User: The target is a bacterial arylesterase: MKKIILILFLFTLQITNANSTANASTILFLGDSLTEGLGVNQEDAFPSLVETLIETELNTTVMVINGGVSGSTTSDGLARLKWYLKKKPSLMFLALGANDGLRGFDLKESQKNLEEVIEYAQEDNVTVLLAGMLIPPNYGLEYSEDFKKMYEDIAVKYKLKSMSFLLDGVAGEKSLNQKDGIHPNEEGHKVIAKKVFEFIKEYL

The starting design is a 71-residue minibinder: MTDEEIAERLEKLIERLKNSPIKNPILAGVKESLVKRTGKSIEDKIEDFKAWAEFYGKTPEEFFEYIEELF

Structure prediction before any mutation:
């Protein structure tokens, strides 16, 4: 395999340069309605705003792939990751599991699904950043604590950098959410984007 | 708020949740915990309510006001 790279130096140099450029220039956001930007225009969704922040603050061109789908659970993650790997992202921001928690799913299954996504991405040399979530105690305090611990345990197991709460500073703020109280409005997406940008930028 | 004050307001909230159409997802989650999940003491419901308030960065009184606006 490395001999093929050396033997095909003229071709493999382009591949290694393209891989380095593609890794530095392509970020996959894999998520649900928060990532998709339900209820706002795509250019106002936090993945698009993060792209703008990277370009303006770091003077670097990137490609952002918004892989958000409203209603997605962790069970949807692997098939969608495999689809987007064709674009050869270097970095994935993984934000799945909120719908699992809000629906009271078995967290052992949710954890298994997230781990499969992370393992597949890491085997493909994609750097994984984990967006942790918190849920209200709809199913009791123990379930909510187990939900939080699921993300913490995954981060330790796979040596991931993680955000503890994607909606920190947004959840519960009427001025930052749509009428349903759970989907950020345009201003809420700006707050999320700034936090996500600060988290991601040291990996660019 | 005291636990007694929380309990009194929770009883009113539970009655309203039972008798209102619920389309808001936060209210649906509150109804799931307070009405649909059985076997919980009033003390358990008070502790859950405090945890909801904390999740939303609010005092119990502020959280009652917040969720009442969602009806």
């Amino acid at each position: 395999m490395k001999k093929i790279i050396l033997i095909l130096f003229l071709f493999t140099l382009q591949i290694t340069n393209a891989n380095s450029t593609a890794n530095a220039s392509t970020i996959l956001f894999l998520g649900d309605s928060l990532t998709e930007g339900l209820g706002v225009n795509q250019e106002d969704a936090f993945p698009s705003l993060v792209e703008t922040l990277i370009e303006t603050e770091l003077n670097t061109t990137v490609m952002v792939i918004n892989g958000g789908v409203s209603g997605s659970t962790t069970s949807d993650g692997l098939a969608r990751l495999k689809w987007y790997l064709k674009k050869k992202p270097s970095l994935m921001f993984l934000a799945l599991g909120a719908n699992d928690g809000l629906r009271g799913f078995d967290l052992k299954e949710s954890q298994k699904n997230l781990e499969e996504v992370i393992e597949y991405a890491q085997e493909d040399n994609v750097t994984v950043l984990l967006a942790g979530m918190l849920i209200p105690p709809n199913y009791g305090l123990e379930y909510s604590e187990d939900f939080k611990k699921m993300y913490e345990d995954i981060a330790v197991k796979y040596k991931l950098k993680s955000m503890s709460f994607l909606l920190d500073g947004v959840a519960g703020e009427k001025s930052l959410n749509q009428k349903d109280g759970i989907h950020p409005n345009e201003e809420g997406h700006k707050v999320i984007a700034k936090k996500v940008f600060e988290f991601i930028k040291e990996y660019l | 708020m005291t636990d007694e004050e929380i309990a009194e307001r929770l009883e009113k909230l539970i009655e309203r949740l039972k008798n209102s159409p619920i389309k808001n997802p936060i209210l649906a989650g509150v109804k799931e915990s307070l009405v649909k999940r059985t076997g919980k003491s009033i003390e358990d419901k008070i502790e859950d309510f405090k945890a909801w308030a904390e999740f939303y960065g609010k005092t119990p009184e502020e959280f009652f006001e917040y969720i009442e606006e969602l009806f």

How does it sit on the target?

Advisor: It lies mostly against two target loops. All structures and outcomes here come from computation, not measurement. Residues numbered above 100 are the target's, and the others named are the binder's.

Along one loop, W52 and F55 cover the stretch from L134 to P137, while E32, S33 and R37 meet N138 and Y139. Along the other, N24, P25 and I26 meet D180 to I182, and Y56, K58 and Y66 gather around G172. Nearby, E69 forms a salt bridge with K174.

User: How does D48L affect the thermodynamic favourability of binding?

Advisor: It is predicted to go up. In helix 3, D48 only grazes P137 and L141, whereas leucine rests against both, though A51 loses its contact with L141. This nonpolar patch probably suits a hydrocarbon better than a charge. D48L enters the baseline, the best design so far, on which the next trial builds.

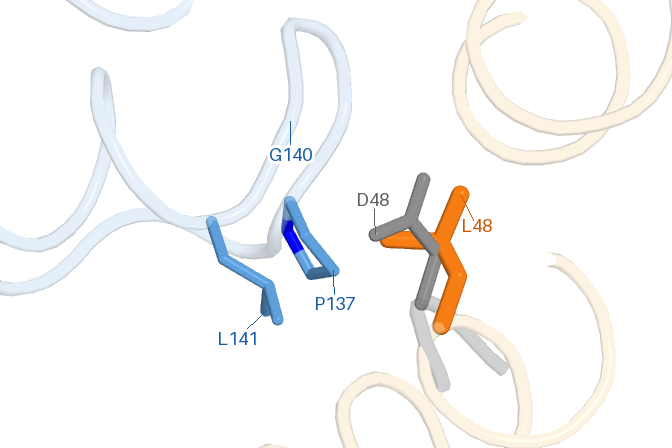
D48L beside target P137, G140 and L141, with the old side chain gray, the new one orange and target residues blue. Dashes in these pictures mark polar contacts in a single prediction; the text counts only contacts that most of the models share.

User: Are T38K and W52F together expected to increase affinity?

Advisor: Yes, a large increase is expected, and both join the baseline. Neither residue at 38 holds a lasting target contact. F52 keeps tryptophan's contacts with P136 and P137 but leaves N138. S33 gains a hydrogen bond to the P137 backbone and Y56 reaches P136, while L48 slips off P137. The smaller ring may let its neighbours settle, though the trial does not separate the substitutions.

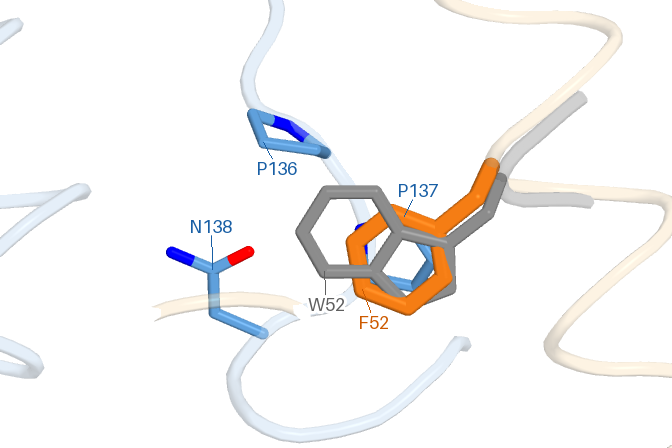
W52F with target P136, P137 and N138.

User: In what direction, if any, would Y56H with Y66S move binding?

Advisor: Sharply downward in the predictions, so the baseline stays. Y56 lies against P136 and G172, but histidine only brushes A171 and G172. Serine loses Y66's contact with G172. Either large ring, or both, may be needed to cover that glycine.

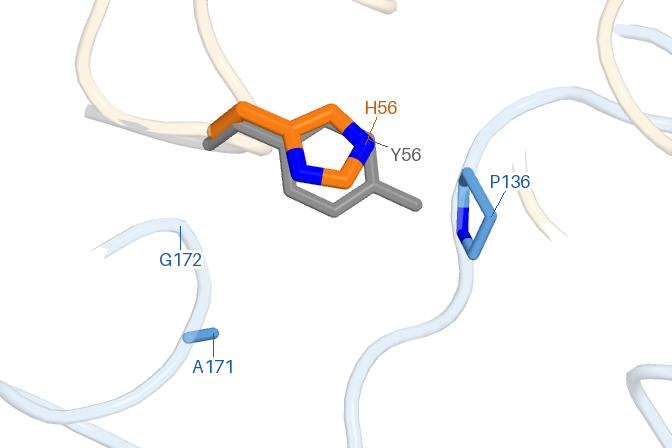
Y56H with target P136, A171 and G172.

User: Does E69D cost us anything in binding?

Advisor: No cost; predicted binding holds. The shorter acid in helix 4 still pairs with K174, suggesting that either length serves. The baseline keeps E69.

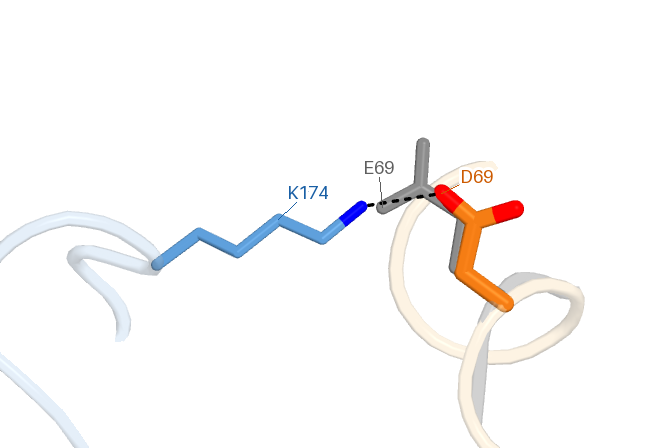
E69D with target K174.

User: How do R37Y and Y56V affect the favourability of binding?

Advisor: It is computed to fall steeply, and neither is kept. In the baseline, loop residue R37 lies against Y139 and hydrogen-bonds to its backbone, while Y56 covers P136 and G172. The variant cannot be placed reliably, so contacts cannot explain the drop.

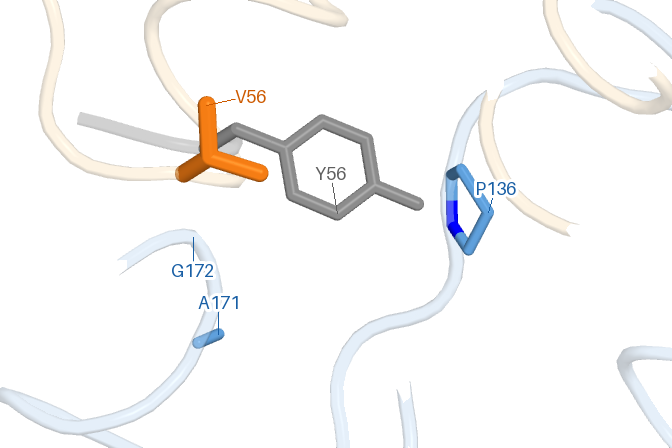
Y56V with target P136, A171 and G172.

User: Is V30Q expected to raise affinity?

Advisor: No; a large decrease is expected, so V30 stays. This helix 2 valine only skims N138, and glutamine finds no stable partner on the target. However, S33 loses its hydrogen bonds to the P137 and N138 backbones, so valine may help position the helix.

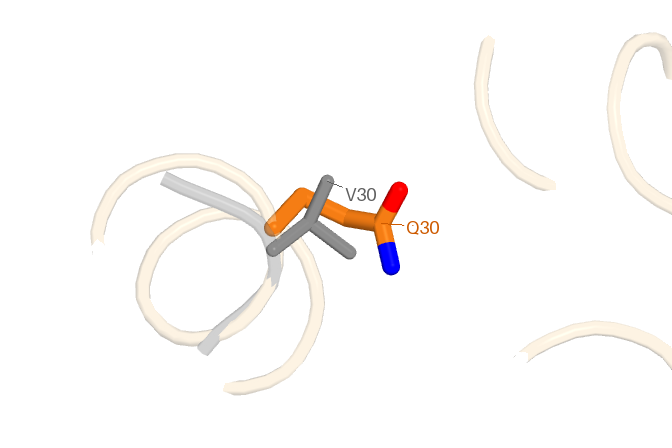
V30Q, with no target residue near enough to draw.

User: Which way, if any, would R37P with F52H move binding?

Advisor: Neither way; modelled binding stays about level, and the baseline stands. Proline gives up Y139, and histidine contacts P137 and N138 instead of P136 and P137. A51 gains P137, but S33 loses its bond there and Y66 leaves G172. The contacts do not explain why these losses are tolerated.

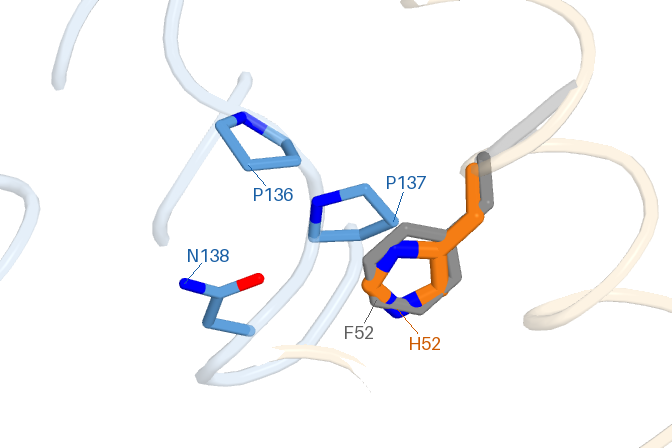
F52H with target P136, P137 and N138.

User: Do F52Y and E69D cost any binding?

Advisor: No, it is predicted to hold, and neither is adopted. D69 retains the salt bridge, while Y52 keeps both prolines and adds a hydrogen bond to N138. L48 gains P137 and Y66 gains K174. These additions may be offset as E32 leaves Y139 and S33 loses its bonds to the P137 and N138 backbones.

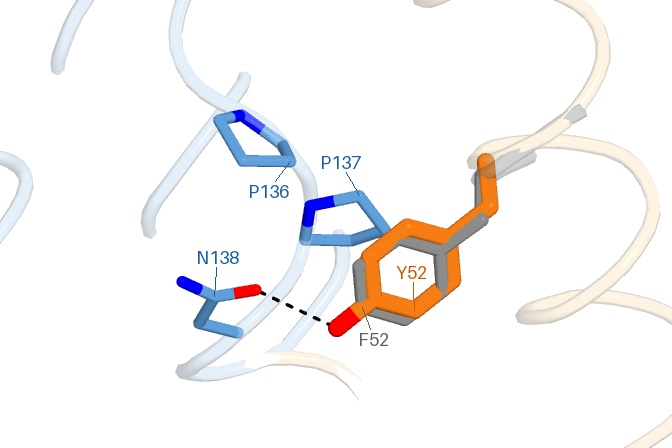
F52Y with target P136, P137 and N138.

User: What does E32H do to the favourability of binding?

Advisor: It is essentially unaffected in the predictions, so E32 remains. Histidine leans on Y139 as glutamate does, although the backbone bond between S33 and N138 goes. Position 32 apparently needs no negative charge.

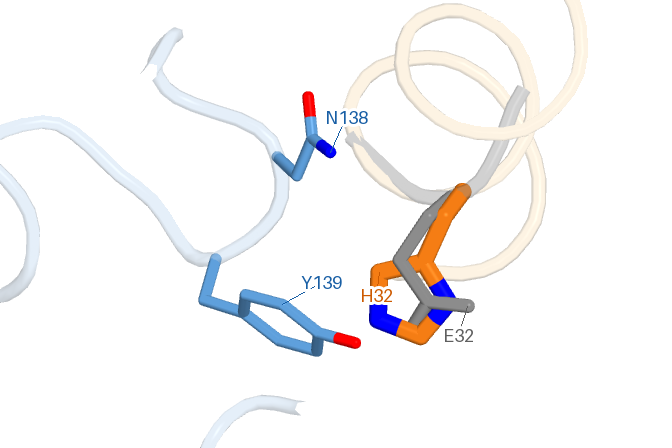
E32H with target N138 and Y139.

User: Should we expect higher affinity from N24D with V30Y?

Advisor: No; a large decrease is expected, and both are dropped. Loop residue N24 hydrogen-bonds to the D180 backbone and V30 sits at the edge of N138, but the variant has no dependable placement. An acid near D180 or a bulky ring at 30 could be responsible, though both ideas are conjecture.

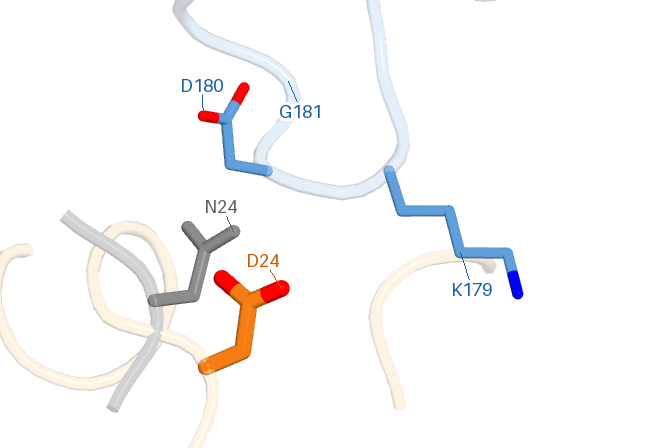
N24D with target K179, D180 and G181.

User: Where would G29T with E32Q move binding?

Advisor: Far downward, as modelled, leaving the baseline unchanged. Q32 preserves the Y139 contact. Threonine presses against N138, which glycine hardly reaches, while Y56 loses P136 and Y66 loses G172. Added bulk in helix 2 may shift the binder, though this pair cannot establish that.

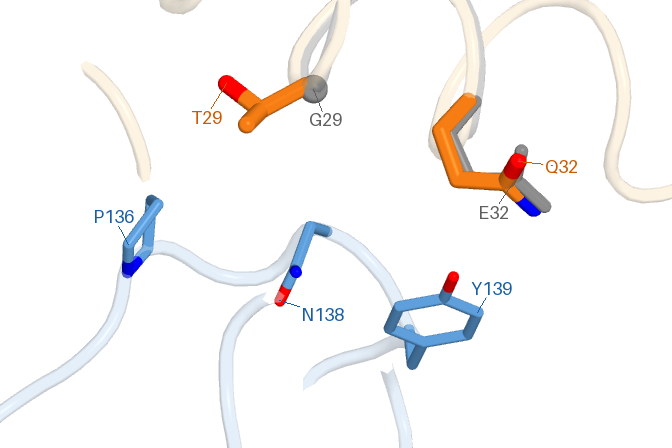
G29T and E32Q with target P136, N138 and Y139.

User: Is there a binding cost to L48F with E69I?

Advisor: Yes, a large predicted loss, so neither carries forward. Phenylalanine meets L141 as leucine does, while isoleucine forfeits the salt bridge and scarcely reaches K174. Losing the charge pair is a plausible cause, but the larger ring may also contribute.

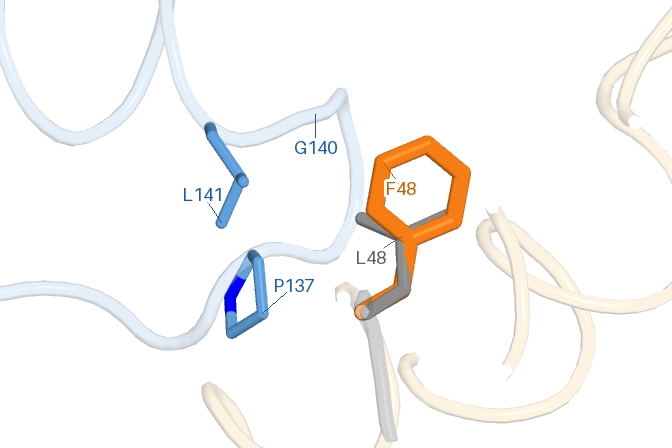
L48F with target P137, G140 and L141.

User: How is the favourability of binding affected by G29K?

Advisor: It is predicted to drop sharply, so G29 stays. Lysine makes fuller contact with N138, S33 and R37 gain hydrogen bonds to that residue's backbone, and L48 regains P137. Yet S33 loses its earlier bonds to P137 and N138, and E32 leaves Y139. As with threonine, a side chain here seems to disturb a close fit.

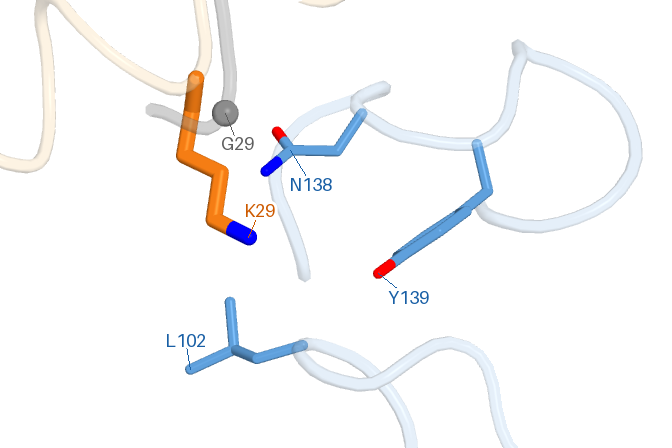
G29K with target L102, N138 and Y139.

User: Are R37L and L70F expected to increase affinity?

Advisor: Yes, an increase is expected, and both enter the baseline. L37 stays against Y139 without arginine's hydrogen bond. In helix 4, F70 reaches G181, where leucine has no lasting contact, while P25 lets go of D180. Nonpolar packing at either site could account for the gain.

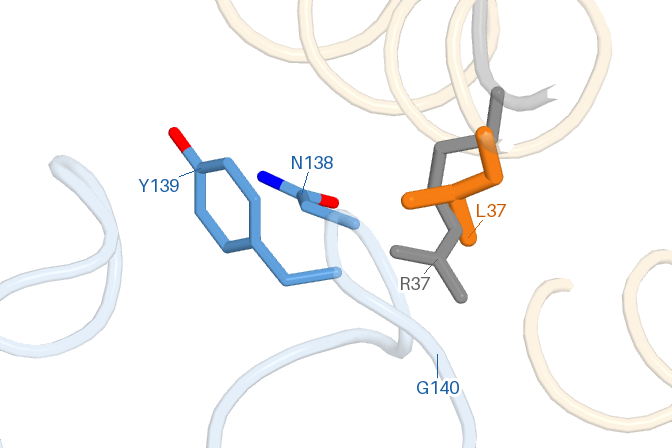
R37L with target N138, Y139 and G140.

User: In what direction, if any, would I26N move binding?

Advisor: Steeply downward, by prediction, so I26 is retained. This helix 2 isoleucine nestles against G181 and I182, whereas the asparagine variant has no trustworthy bound arrangement. A polar amide probably cannot replace that hydrophobic contact.

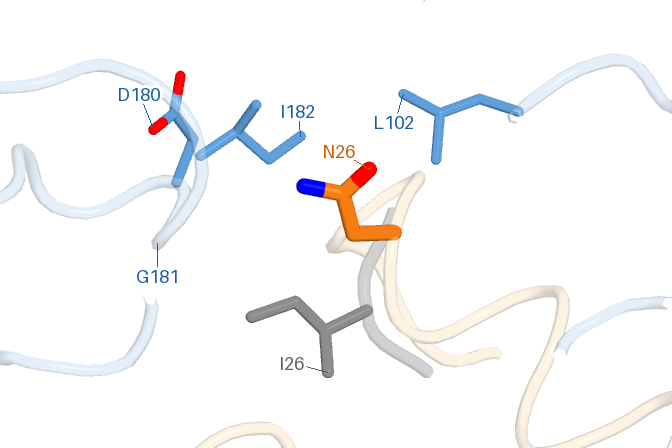
I26N with target L102, D180, G181 and I182.

User: Does F55Y cost us any binding?

Advisor: No cost; computed binding holds, and the baseline keeps F55. Both rings contact L134, I135, P136 and F165. Tyrosine adds a hydrogen bond to the L134 backbone, which may only repay the cost of taking its hydroxyl out of water.

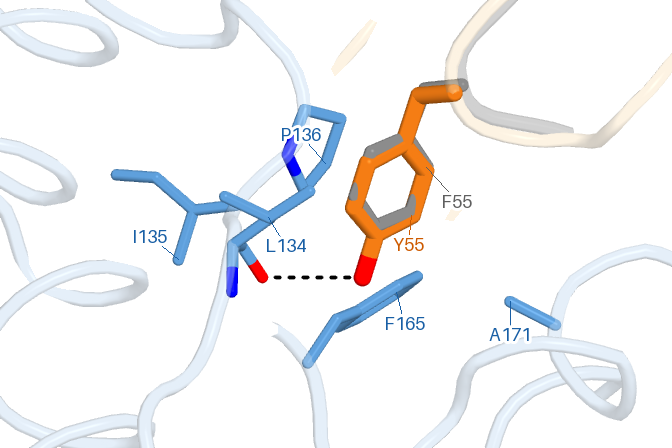
F55Y with target L134, I135, P136, F165 and A171.

User: How do L37K and F52W affect the favourability of binding?

Advisor: It is predicted to go down, so neither is kept. Lysine retains little of leucine's contact with Y139. Tryptophan adds N138 to the two prolines, and L48 and K58 gain packing against P137 and G172, respectively. However, S33 loses its P137 bond, Y56 leaves P136 and L48 leaves G140. This partly reverses the changes seen with W52F, suggesting crowding, though lysine may share the blame.

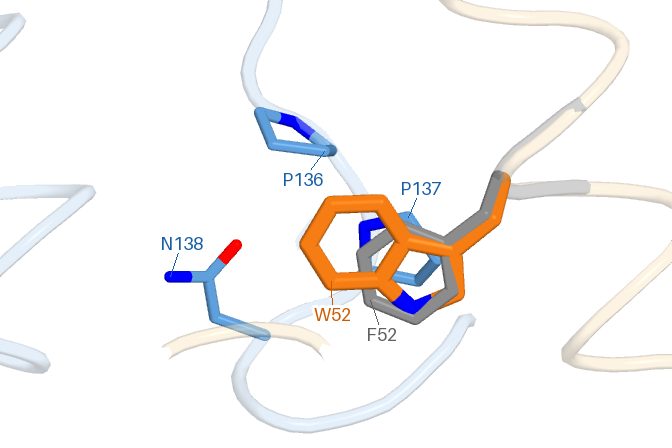
F52W with target P136, P137 and N138.

User: Which design is best overall, and what does this target want?

Advisor: The best carries R37L, T38K, D48L, W52F and L70F: MTDEEIAERLEKLIERLKNSPIKNPILAGVKESLVKLKGKSIEDKIELFKAFAEFYGKTPEEFFEYIEEFF

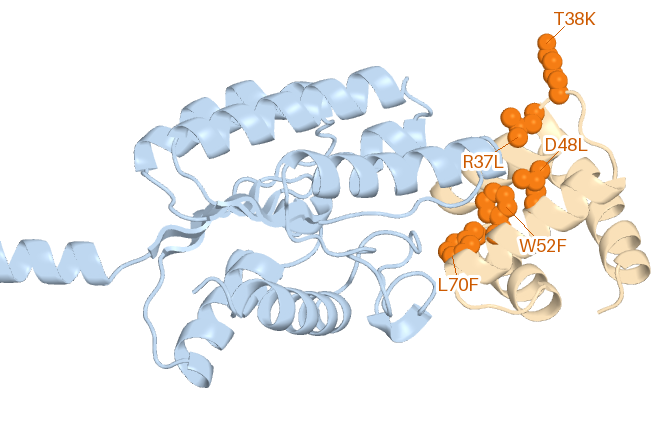
The final complex, with the target pale blue, the binder pale orange and side chains changed from the start as orange spheres.

Its predicted binding is far better than the starting design's, and its interface is modelled with confidence.

Along the target stretch from L134 to L141, the predictions favor nonpolar cover: leucine at binder position 48, a single aromatic ring at 52, phenylalanine or tyrosine at 55, and possibly leucine at 37. They favor glycine at 29 and valine at 30, which may let S33 bond to the target backbone.

On the other side, they favor hydrophobic I26 against G181 and I182. Paired substitutions give less certain support to asparagine at 24, tyrosines at 56 and 66 around G172, phenylalanine at 70, and an acid at 69 facing K174.

They disfavor bulk at 29, polar amides at 26 or 30, aspartate at 48 and probably tryptophan at 52. Extra hydrogen bonds from the rings at 52 and 55 bring no clear predicted gain.